# Mutating a nanobody against barstar

The target was a barstar from Catenulispora, a member of the family named for inhibiting the ribonuclease barnase. Its binding site was a largely hydrophobic helical surface with acidic residues along it and strands beside it.

Target sequence: MTALAHVLGETGPGVHIWNSDRSAAEIRAEAAEIGWRCVVVDCSRVHDKPQFLEECERSYRFPAYFGHNWDALADCLADLQWLPPPTPGSGGGILTVVEDSNTFAFADLDAYSIALEVWEEAAEAWRRIGVPFTVLLRPGE

Starting nanobody: QLQLVESGGGLVQAGGSMRLSCAASRNFDSNFVGWHRQAPGKQRELVAKIYYGETIYADSVKGRFTISRDNTKNTVYLQMNSLKVEDTAVYYCAALLDSNGRAYWGQGTQVTVSS

Co-folded model of the target and the binder:
Amino acid sequence: MTALAHVLGETGPGVHIWNSDRSAAEIRAEAAEIGWRCVVVDCSRVHDKPQFLEECERSYRFPAYFGHNWDALADCLADLQWLPPPTPGSGGGILTVVEDSNTFAFADLDAYSIALEVWEEAAEAWRRIGVPFTVLLRPGE
Amino acid sequence: QLQLVESGGGLVQAGGSMRLSCAASRNFDSNFVGWHRQAPGKQRELVAKIYYGETIYADSVKGRFTISRDNTKNTVYLQMNSLKVEDTAVYYCAALLDSNGRAYWGQGTQVTVSS
């Protein structure tokens, strides 16, 4: 079983596919051990843009001012000040694990495409200040 | 990288037929291919998709449009019959690539249905 630290080193920042049979709880625990903040976005019941934005609001704990649109999502993902930061000096970053990403993709490919672009933009914003921002897509078997 | 290129669009009179083609630059494994369209001032909407071999259509085109795929030619087709002025839009081919989980979109082809 490949250690999470190795996976993150191999993929680098940005959005990547990751097929693993580890539970979300196991992944969250591994991330904490290596100084990464882990957010799990569960797409198993996500079928359109509004549902995706609601799931992100819940998963990332967005503040009440979240505007429920793509621009608001991009702004909040580049901020995340309401979450504990990655452990200083650990080389850690921000990890998002997307469960059942194919459920979302199959239901609304256009919204799915935009969501991935927004995540890539967030990764670039965090890269500029030296923080890795990685999204691992778990399609669902 | 996978590239999708649509062709076959143009001007057609209402009641007419037209076939769109979407050529892929290489073989690819995808359990999801489809056609979307965007009329002026509107959001892009699904027209038809092949999802694990099953064809699914928007209600507005059901019975008039047929999606098909020829894996030997790496091409996806949309046969459009009984065209209406409301079908006027830019038509986009799309696919979800299984290996990286990303969606790929063509540049679109204009379909204009005149009365």
């Amino acid at each position: 079983m490949t250690a999470l630290a190795h996976v993150l080193g191999e993929t680098g920042p940005g959005v990547h596919i990751w097929n693993s049979d580890r539970s979300a709880a196991e992944i969250r625990a591994e991330a904490a051990e290596i100084g990464w903040r882990c957010v799990v976005v569960d797409c198993s019941r996500v079928h359109d843009k509004p549902q995706f934005l609601e799931e992100c609001e819940r998963s990332y704990r967005f503040p009440a001012y979240f505007g429920h649109n793509w621009d608001a999502l991009a702004d909040c993902l580049a901020d995340l000040q309401w979450l504990p930061p990655p452990t200083p000096g650990s080389g850690g970053g921000i990890l998002t694990v997307v469960e059942d990403s194919n459920t979302f993709a199959f239901a609304d490919l256009d919204a799915y495409s935009i969501a991935l672009e927004v995540w890539e933009e967030a990764a670039e914003a965090w890269r500029r200040i030296g923080v890795p921002f990685t999204v691992l897509l778990r399609p669902g078997e | 990288q996978l590239q999708l290129v649509e062709s076959g669009g143009g001007l057609v009179q209402a009641g007419g037929s037209m076939r769109l083609s979407c050529a892929a630059s290489r073989n690819f494994d995808s359990n999801f291919v489809g056609w979307h369209r965007q009329a002026p001032g509107k959001q892009r909407e699904l027209v038809a998709k092949i999802y694990y071999g099953e064809t699914i259509y928007a209600d507005s085109v059901k019975g008039r449009f047929t999606i098909s795929r020829d894996n030997t030619k790496n091409t996806v087709y949309l046969q459009m019959n009984s065209l209406k002025v409301e079908d006027t839009a830019v038509y986009y081919c799309a696919a979800l690539l299984d290996s990286n989980g990303r969606a790929y979109w063509g540049q679109g082809t204009q379909v204009t249905v005149s009365s």

Residues are numbered sequentially along each chain, not by an antibody scheme. All structures and changes in binding came from computation, not experiment.

In the starting model, binder Phe32, Tyr51, Tyr52 and Leu96 surrounded target Phe106, while binder Phe32, Leu96, Ala103 and Trp105 covered target Leu109. Salt bridges joined binder Arg44 to target Asp110 and binder Arg102 to target Glu120. Each candidate was compared with the current lead, the best design up to that point.

## G101W

G101W, in CDR3, was predicted to destabilize the complex greatly. The glycine backbone had hydrogen-bonded to target Tyr112. Tryptophan instead lay against target Val15, Leu116 and Glu120 and hydrogen-bonded to Ser113 and Glu120, but the nanobody shifted and its Lys49 lost a hydrogen bond. The new contacts apparently could not repay the rearrangement.

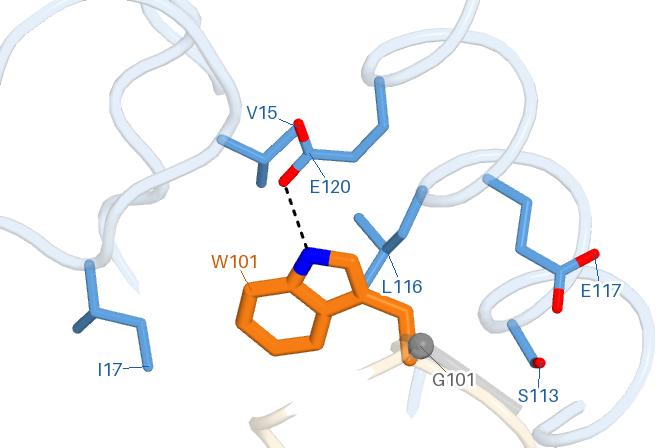
G101W, with the old residue in gray, the new in orange, and target residues including Val15, Leu116 and Glu120 in blue. Each close-up shows one of several predicted models, with close polar atoms joined by dashes; the description keeps to bonds found in a majority of the models.

## N100L

N100L was predicted to be very harmful. This CDR3 asparagine had only grazed target Ile17 and Leu137. Leucine might seem suited to such hydrophobic neighbors, yet the candidate had no reliable binding position, which the sparse original contacts did not explain.

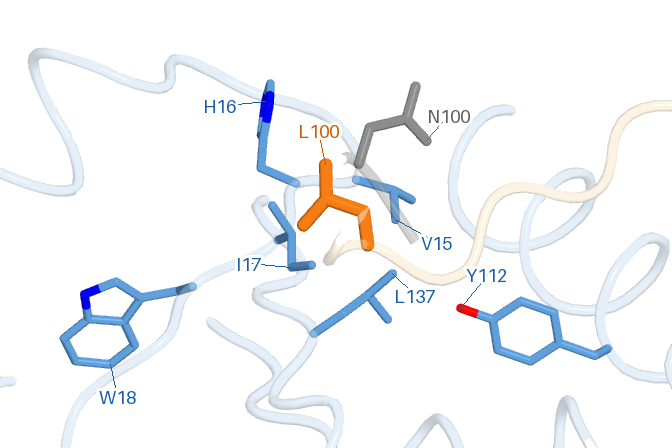
N100L near target Val15, Ile17 and Leu137.

## A103L

With A103L, the prediction was a large loss of complex stability. Binder Ala103 had rested against target Leu109, and the mutant could not be placed with confidence. The space probably fitted a methyl group but little more.

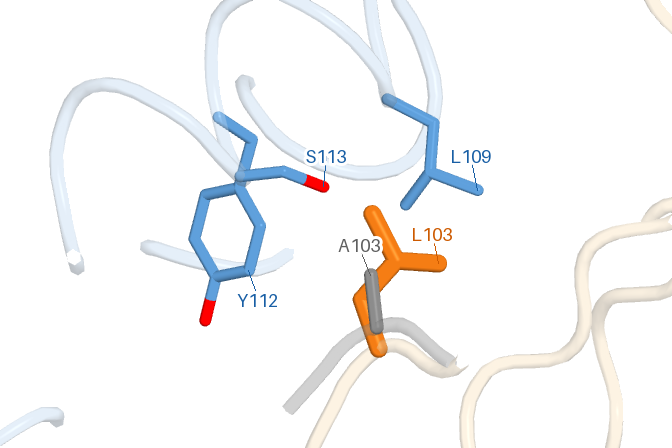
A103L beside target Leu109, Tyr112 and Ser113.

## L96W

L96W was predicted to destabilize the complex severely. The CDR3 leucine had nestled among target Ala105, Phe106, Leu109 and Tyr112. No dependable pose emerged with tryptophan, suggesting that its rigid double ring did not fit there.

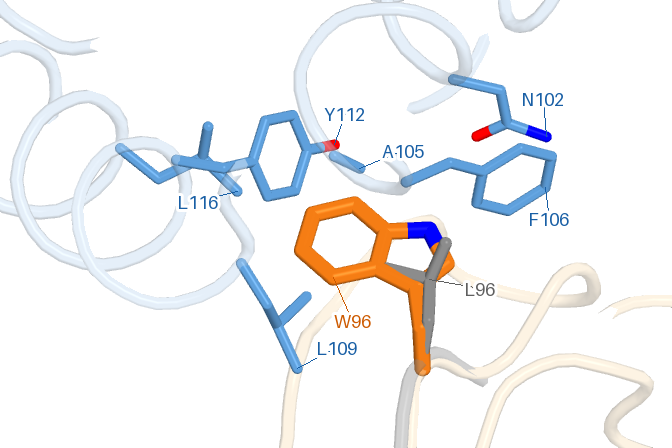
L96W among target Ala105, Phe106, Leu109 and Tyr112.

## F32Y

F32Y, in CDR1, was predicted to stabilize the complex, and this candidate became the current lead. Tyrosine preserved the ring's contacts with target Phe106 and Leu109, while binder Arg44 gained close contact with target Asp110. The added hydroxyl had no evident partner, so the source of the benefit was uncertain.

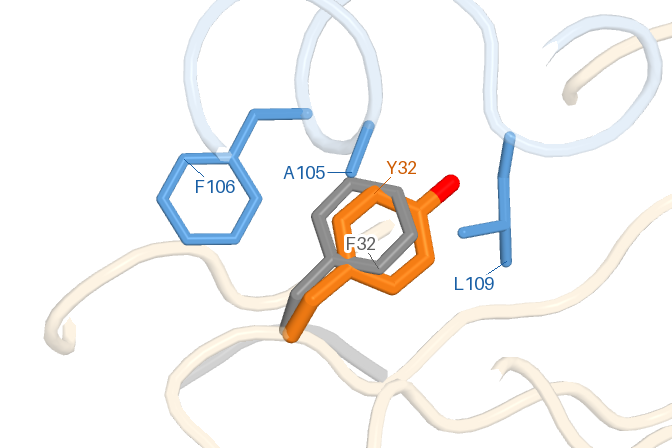
F32Y beside target Ala105, Phe106 and Leu109.

## L96W in the Tyr32 background

Repeated on the new lead, L96W was again predicted to be very harmful. Leucine's contacts with target Ala105, Phe106, Leu109 and Tyr112 gave way to an uncertain pose, so binder Tyr32 had evidently not made tryptophan easier to accommodate.

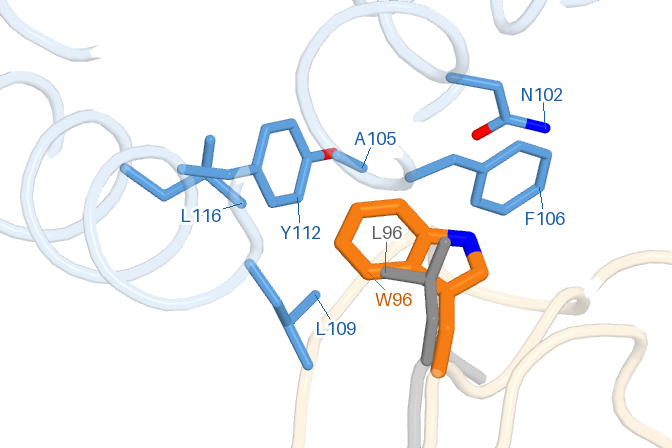
L96W with target Phe106, Leu109, Tyr112 and Leu116.

## A94Y and R102Y

Together, A94Y and R102Y were predicted to destabilize the complex sharply. Binder Ala94 had lightly touched target Leu109, and binder Arg102 had bonded to target Glu120 and the Val15 backbone. No credible arrangement replaced these contacts. Tyrosine cannot supply arginine's positive charge, although crowding at position 94 could also have been responsible.

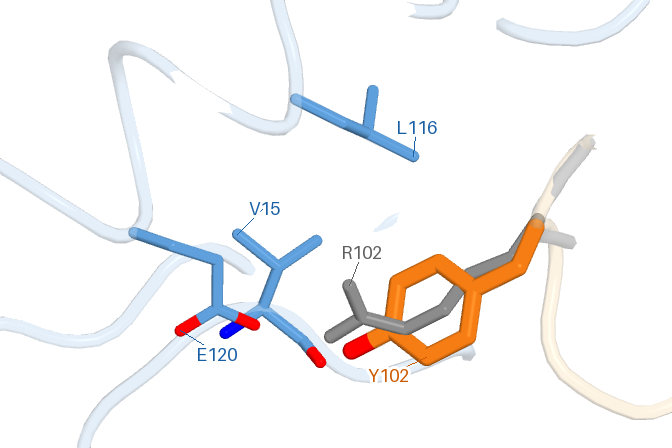
R102Y near target Val15, Leu116 and Glu120.

## N31L and L96I

Considerable harm was predicted for N31L with L96I. Binder Asn31 had skimmed target Phe106, whereas binder Leu96 had occupied the hydrophobic center, and the double mutant lacked a trustworthy pose. Isoleucine branches closer to the backbone than leucine and may have fitted poorly, but neither mutation was tested alone.

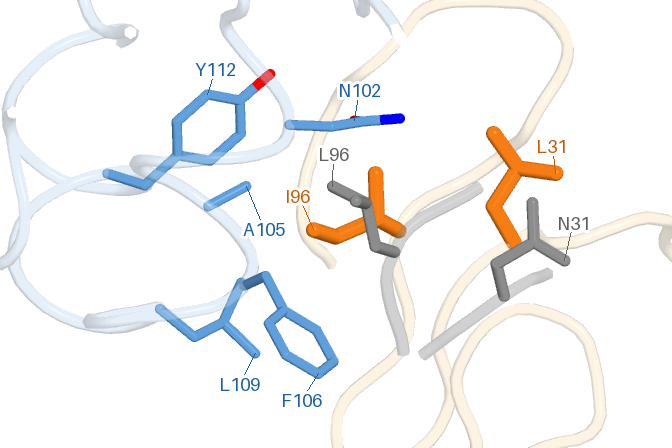
L96I and N31L with target Ala105, Phe106 and Leu109.

## Y32H and D98G

Y32H with D98G was predicted to be harmless but no improvement, and the current lead stayed. Histidine made lighter contact than tyrosine with target Phe106 and Leu109, and binder Leu96 lost touch with target Ala105. Glycine, like aspartate, only brushed target Ile17. Both mutations may have been tolerated, or their effects may have canceled.

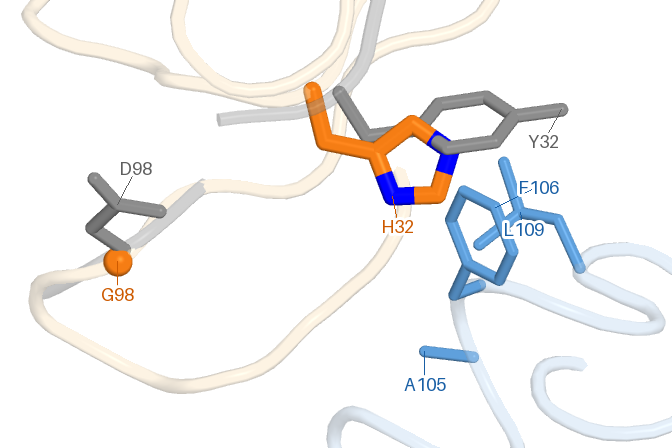
Y32H and D98G with target Ala105, Phe106 and Leu109.

## A94M and A103I

Combining A94M with A103I was predicted to be highly destabilizing. Both binder alanines had lain near target Leu109, with Ala103 in firmer contact, and enlarging them left the binding position unresolved. As with A103L, crowding was a plausible cause.

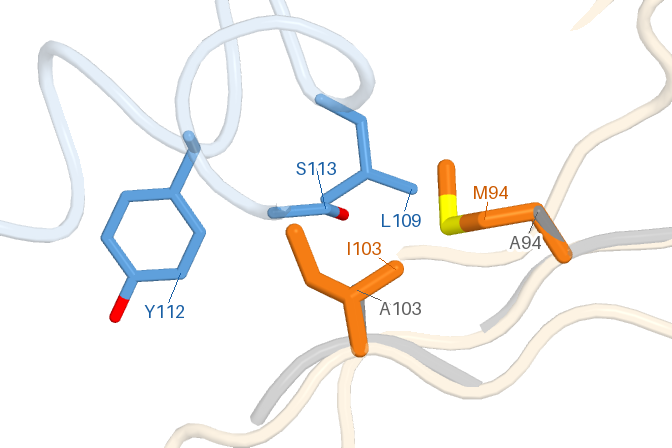
A103I and A94M near target Leu109, Tyr112 and Ser113.

## Y52N and N100D

The pair Y52N and N100D was predicted to be helpful, and both entered the current lead. In CDR2, asparagine retained only a trace of tyrosine's contact with target Phe106, while binder residue 100 stayed at the margin of target Ile17 and Leu137. These contacts did not explain the gain, but the ring at position 52 appeared dispensable.

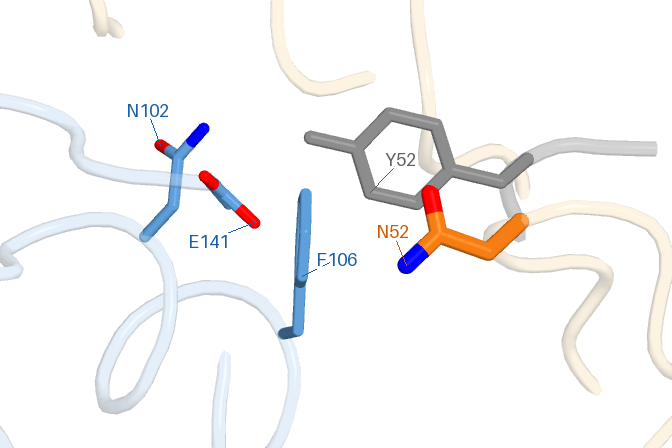
Y52N near target Asn102, Phe106 and Glu141.

## K49L and D98Y

K49L with D98Y was predicted to destabilize the complex markedly. Binder Lys49 had donated a hydrogen bond to the target Phe106 backbone, which a leucine side chain cannot do, and leucine found no consistent contact. Residue 98, formerly just touching target Ile17, now hydrogen-bonded to target Asn19. Losses probably outweighed that gain, including binder His36's hydrogen bond to target Asp110 and close contacts made by binder Asn31 and Arg44.

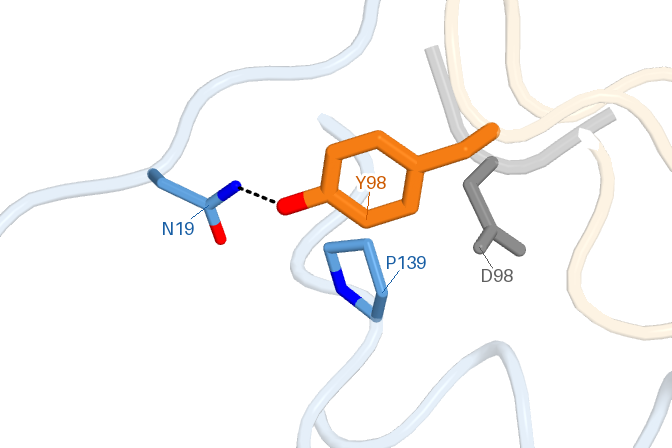
D98Y beside target Asn19 and Pro139.

## Y32L and L96V

Y32L and L96V were jointly predicted to be very harmful. Binder Leu32 touched target Ala105 and Phe106 but no longer Leu109, and the shorter Val96 scarcely reached the surface that leucine had covered. Despite new contacts elsewhere, the hold on target Asp110 also loosened. The smaller side chains probably left the center underfilled.

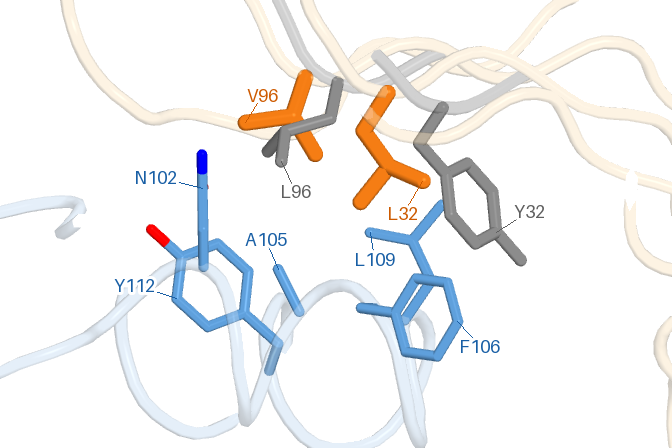
L96V and Y32L among target Ala105, Phe106, Leu109 and Tyr112.

## D98L

D98L alone was predicted to be neutral and was not retained. Leucine kept aspartate's glancing contact with target Ile17 and added another with Asn102, while binder Leu96 lost contact with target Tyr112. Position 98 seemed too peripheral to profit from a hydrophobic side chain.

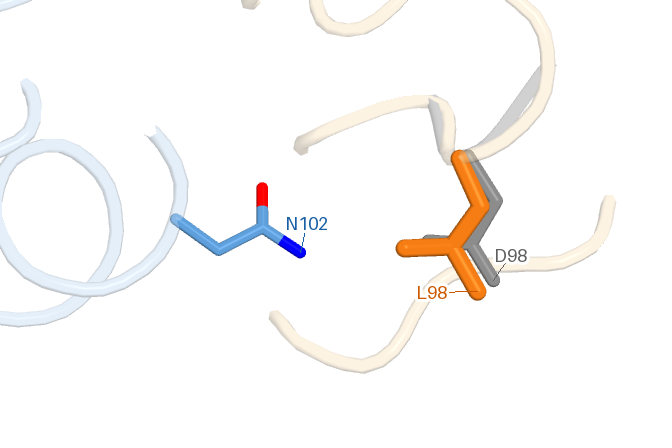
D98L beside target Asn102.

## Y32L and L96Y

Strong destabilization was predicted for Y32L with L96Y. Both binder residues left target Phe106 and Leu109: Leu32 now met target Ala29, and Tyr96 met target Arg28 and Ala32. This move to another surface suggested that the pair no longer complemented the original site.

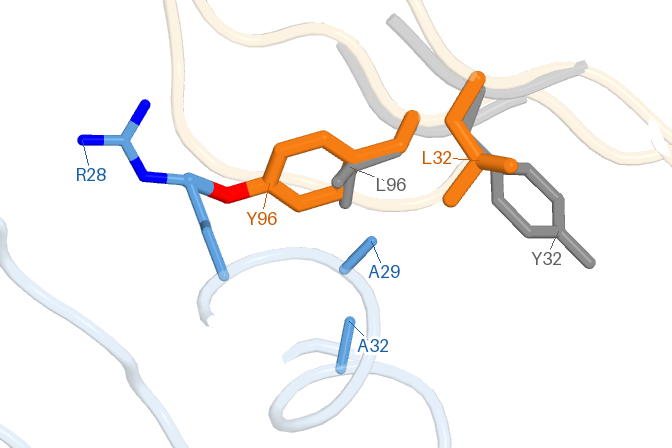
L96Y and Y32L with target Arg28, Ala29 and Ala32.

## G101L and A103F

G101L with A103F was predicted to do great harm. Binder Gly101 had hydrogen-bonded to target Tyr112, and binder Ala103 had abutted target Leu109. The mutant had no convincing pose, consistent with earlier signs that both positions lacked room for bulk.

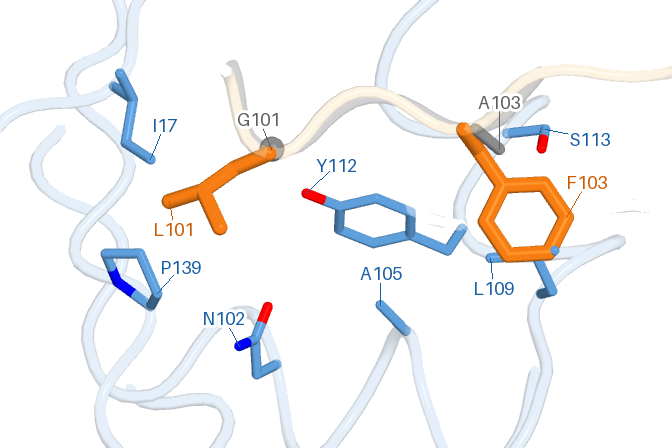
G101L and A103F near target Ile17, Leu109 and Tyr112.

## Y51V and D98S

Y51V with D98S was predicted to stabilize the complex, and both were carried into the current lead. Valine maintained tyrosine's contact with target Phe106 using a smaller hydrophobic group, while serine, like aspartate, hardly reached target Ile17. The similar contacts did not reveal which mutation helped.

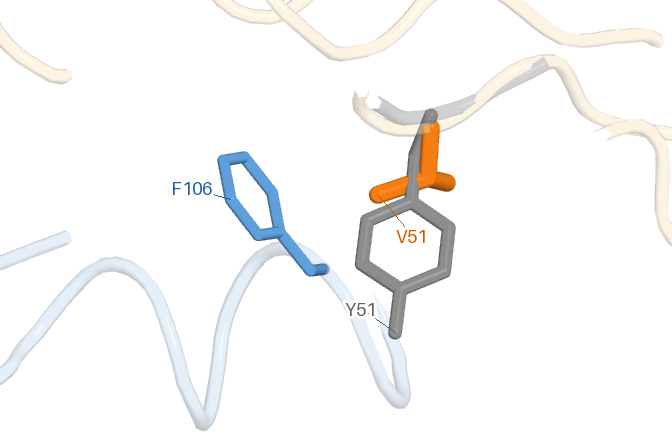
Y51V beside target Phe106.

## V51K and L96E

V51K and L96E together were predicted to destabilize the complex greatly. Both original side chains had touched target Phe106, with leucine also meeting Ala105, Leu109 and Tyr112. The charged version could not be positioned reliably, probably because burying charges against a nonpolar surface strips away their water without compensation.

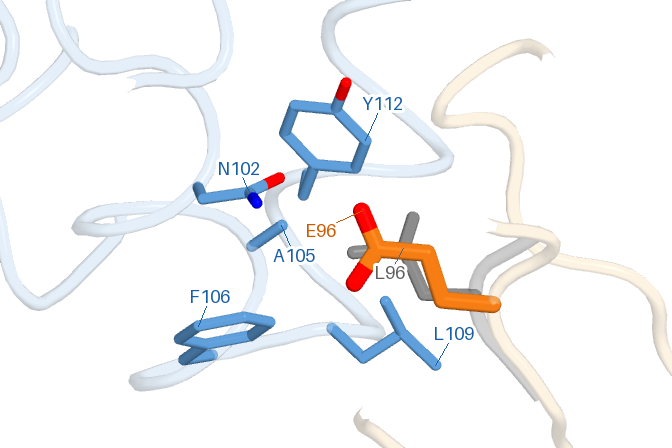
L96E among target Ala105, Phe106, Leu109 and Tyr112.

## The design with F32Y, Y51V, Y52N, D98S and N100D

The best design carried these five mutations and was predicted to form a far more stable complex than the starting nanobody.

Final sequence: QLQLVESGGGLVQAGGSMRLSCAASRNFDSNYVGWHRQAPGKQRELVAKIVNGETIYADSVKGRFTISRDNTKNTVYLQMNSLKVEDTAVYYCAALLSSDGRAYWGQGTQVTVSS

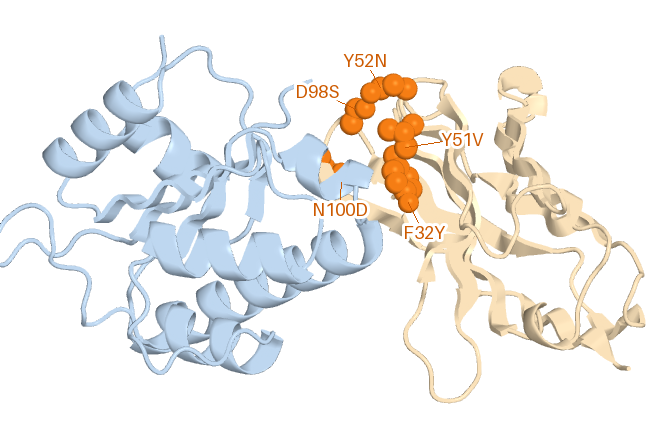
The final complex, with the target in pale blue, the binder in pale orange and the mutated side chains as orange spheres.

## What this target wants from a binder

The predictions favored closely fitted hydrophobic coverage of target Phe106 and Leu109. In the binder, this meant leucine at 96, a ring at 32 (preferably tyrosine), valine at 51 and the unvaried Trp105. Every candidate that replaced Leu96 fared far worse, although only tryptophan was tested alone.

Around that center, the favored models kept polar anchors: binder His36 and Arg44 to target Asp110, binder Lys49 to the target Phe106 backbone, binder Trp105 to target Ser113, and binder Arg102 to target Glu120 and the Val15 backbone. Small polar residues suited the binder's peripheral positions 52, 98 and 100, though each arrived in a paired change.

The predictions disfavored bulk at binder Gly101 and Ala103, and possibly Ala94, as well as leucine at 100. Combinations that removed a polar anchor or put charges against the hydrophobic center were also predicted to be very harmful.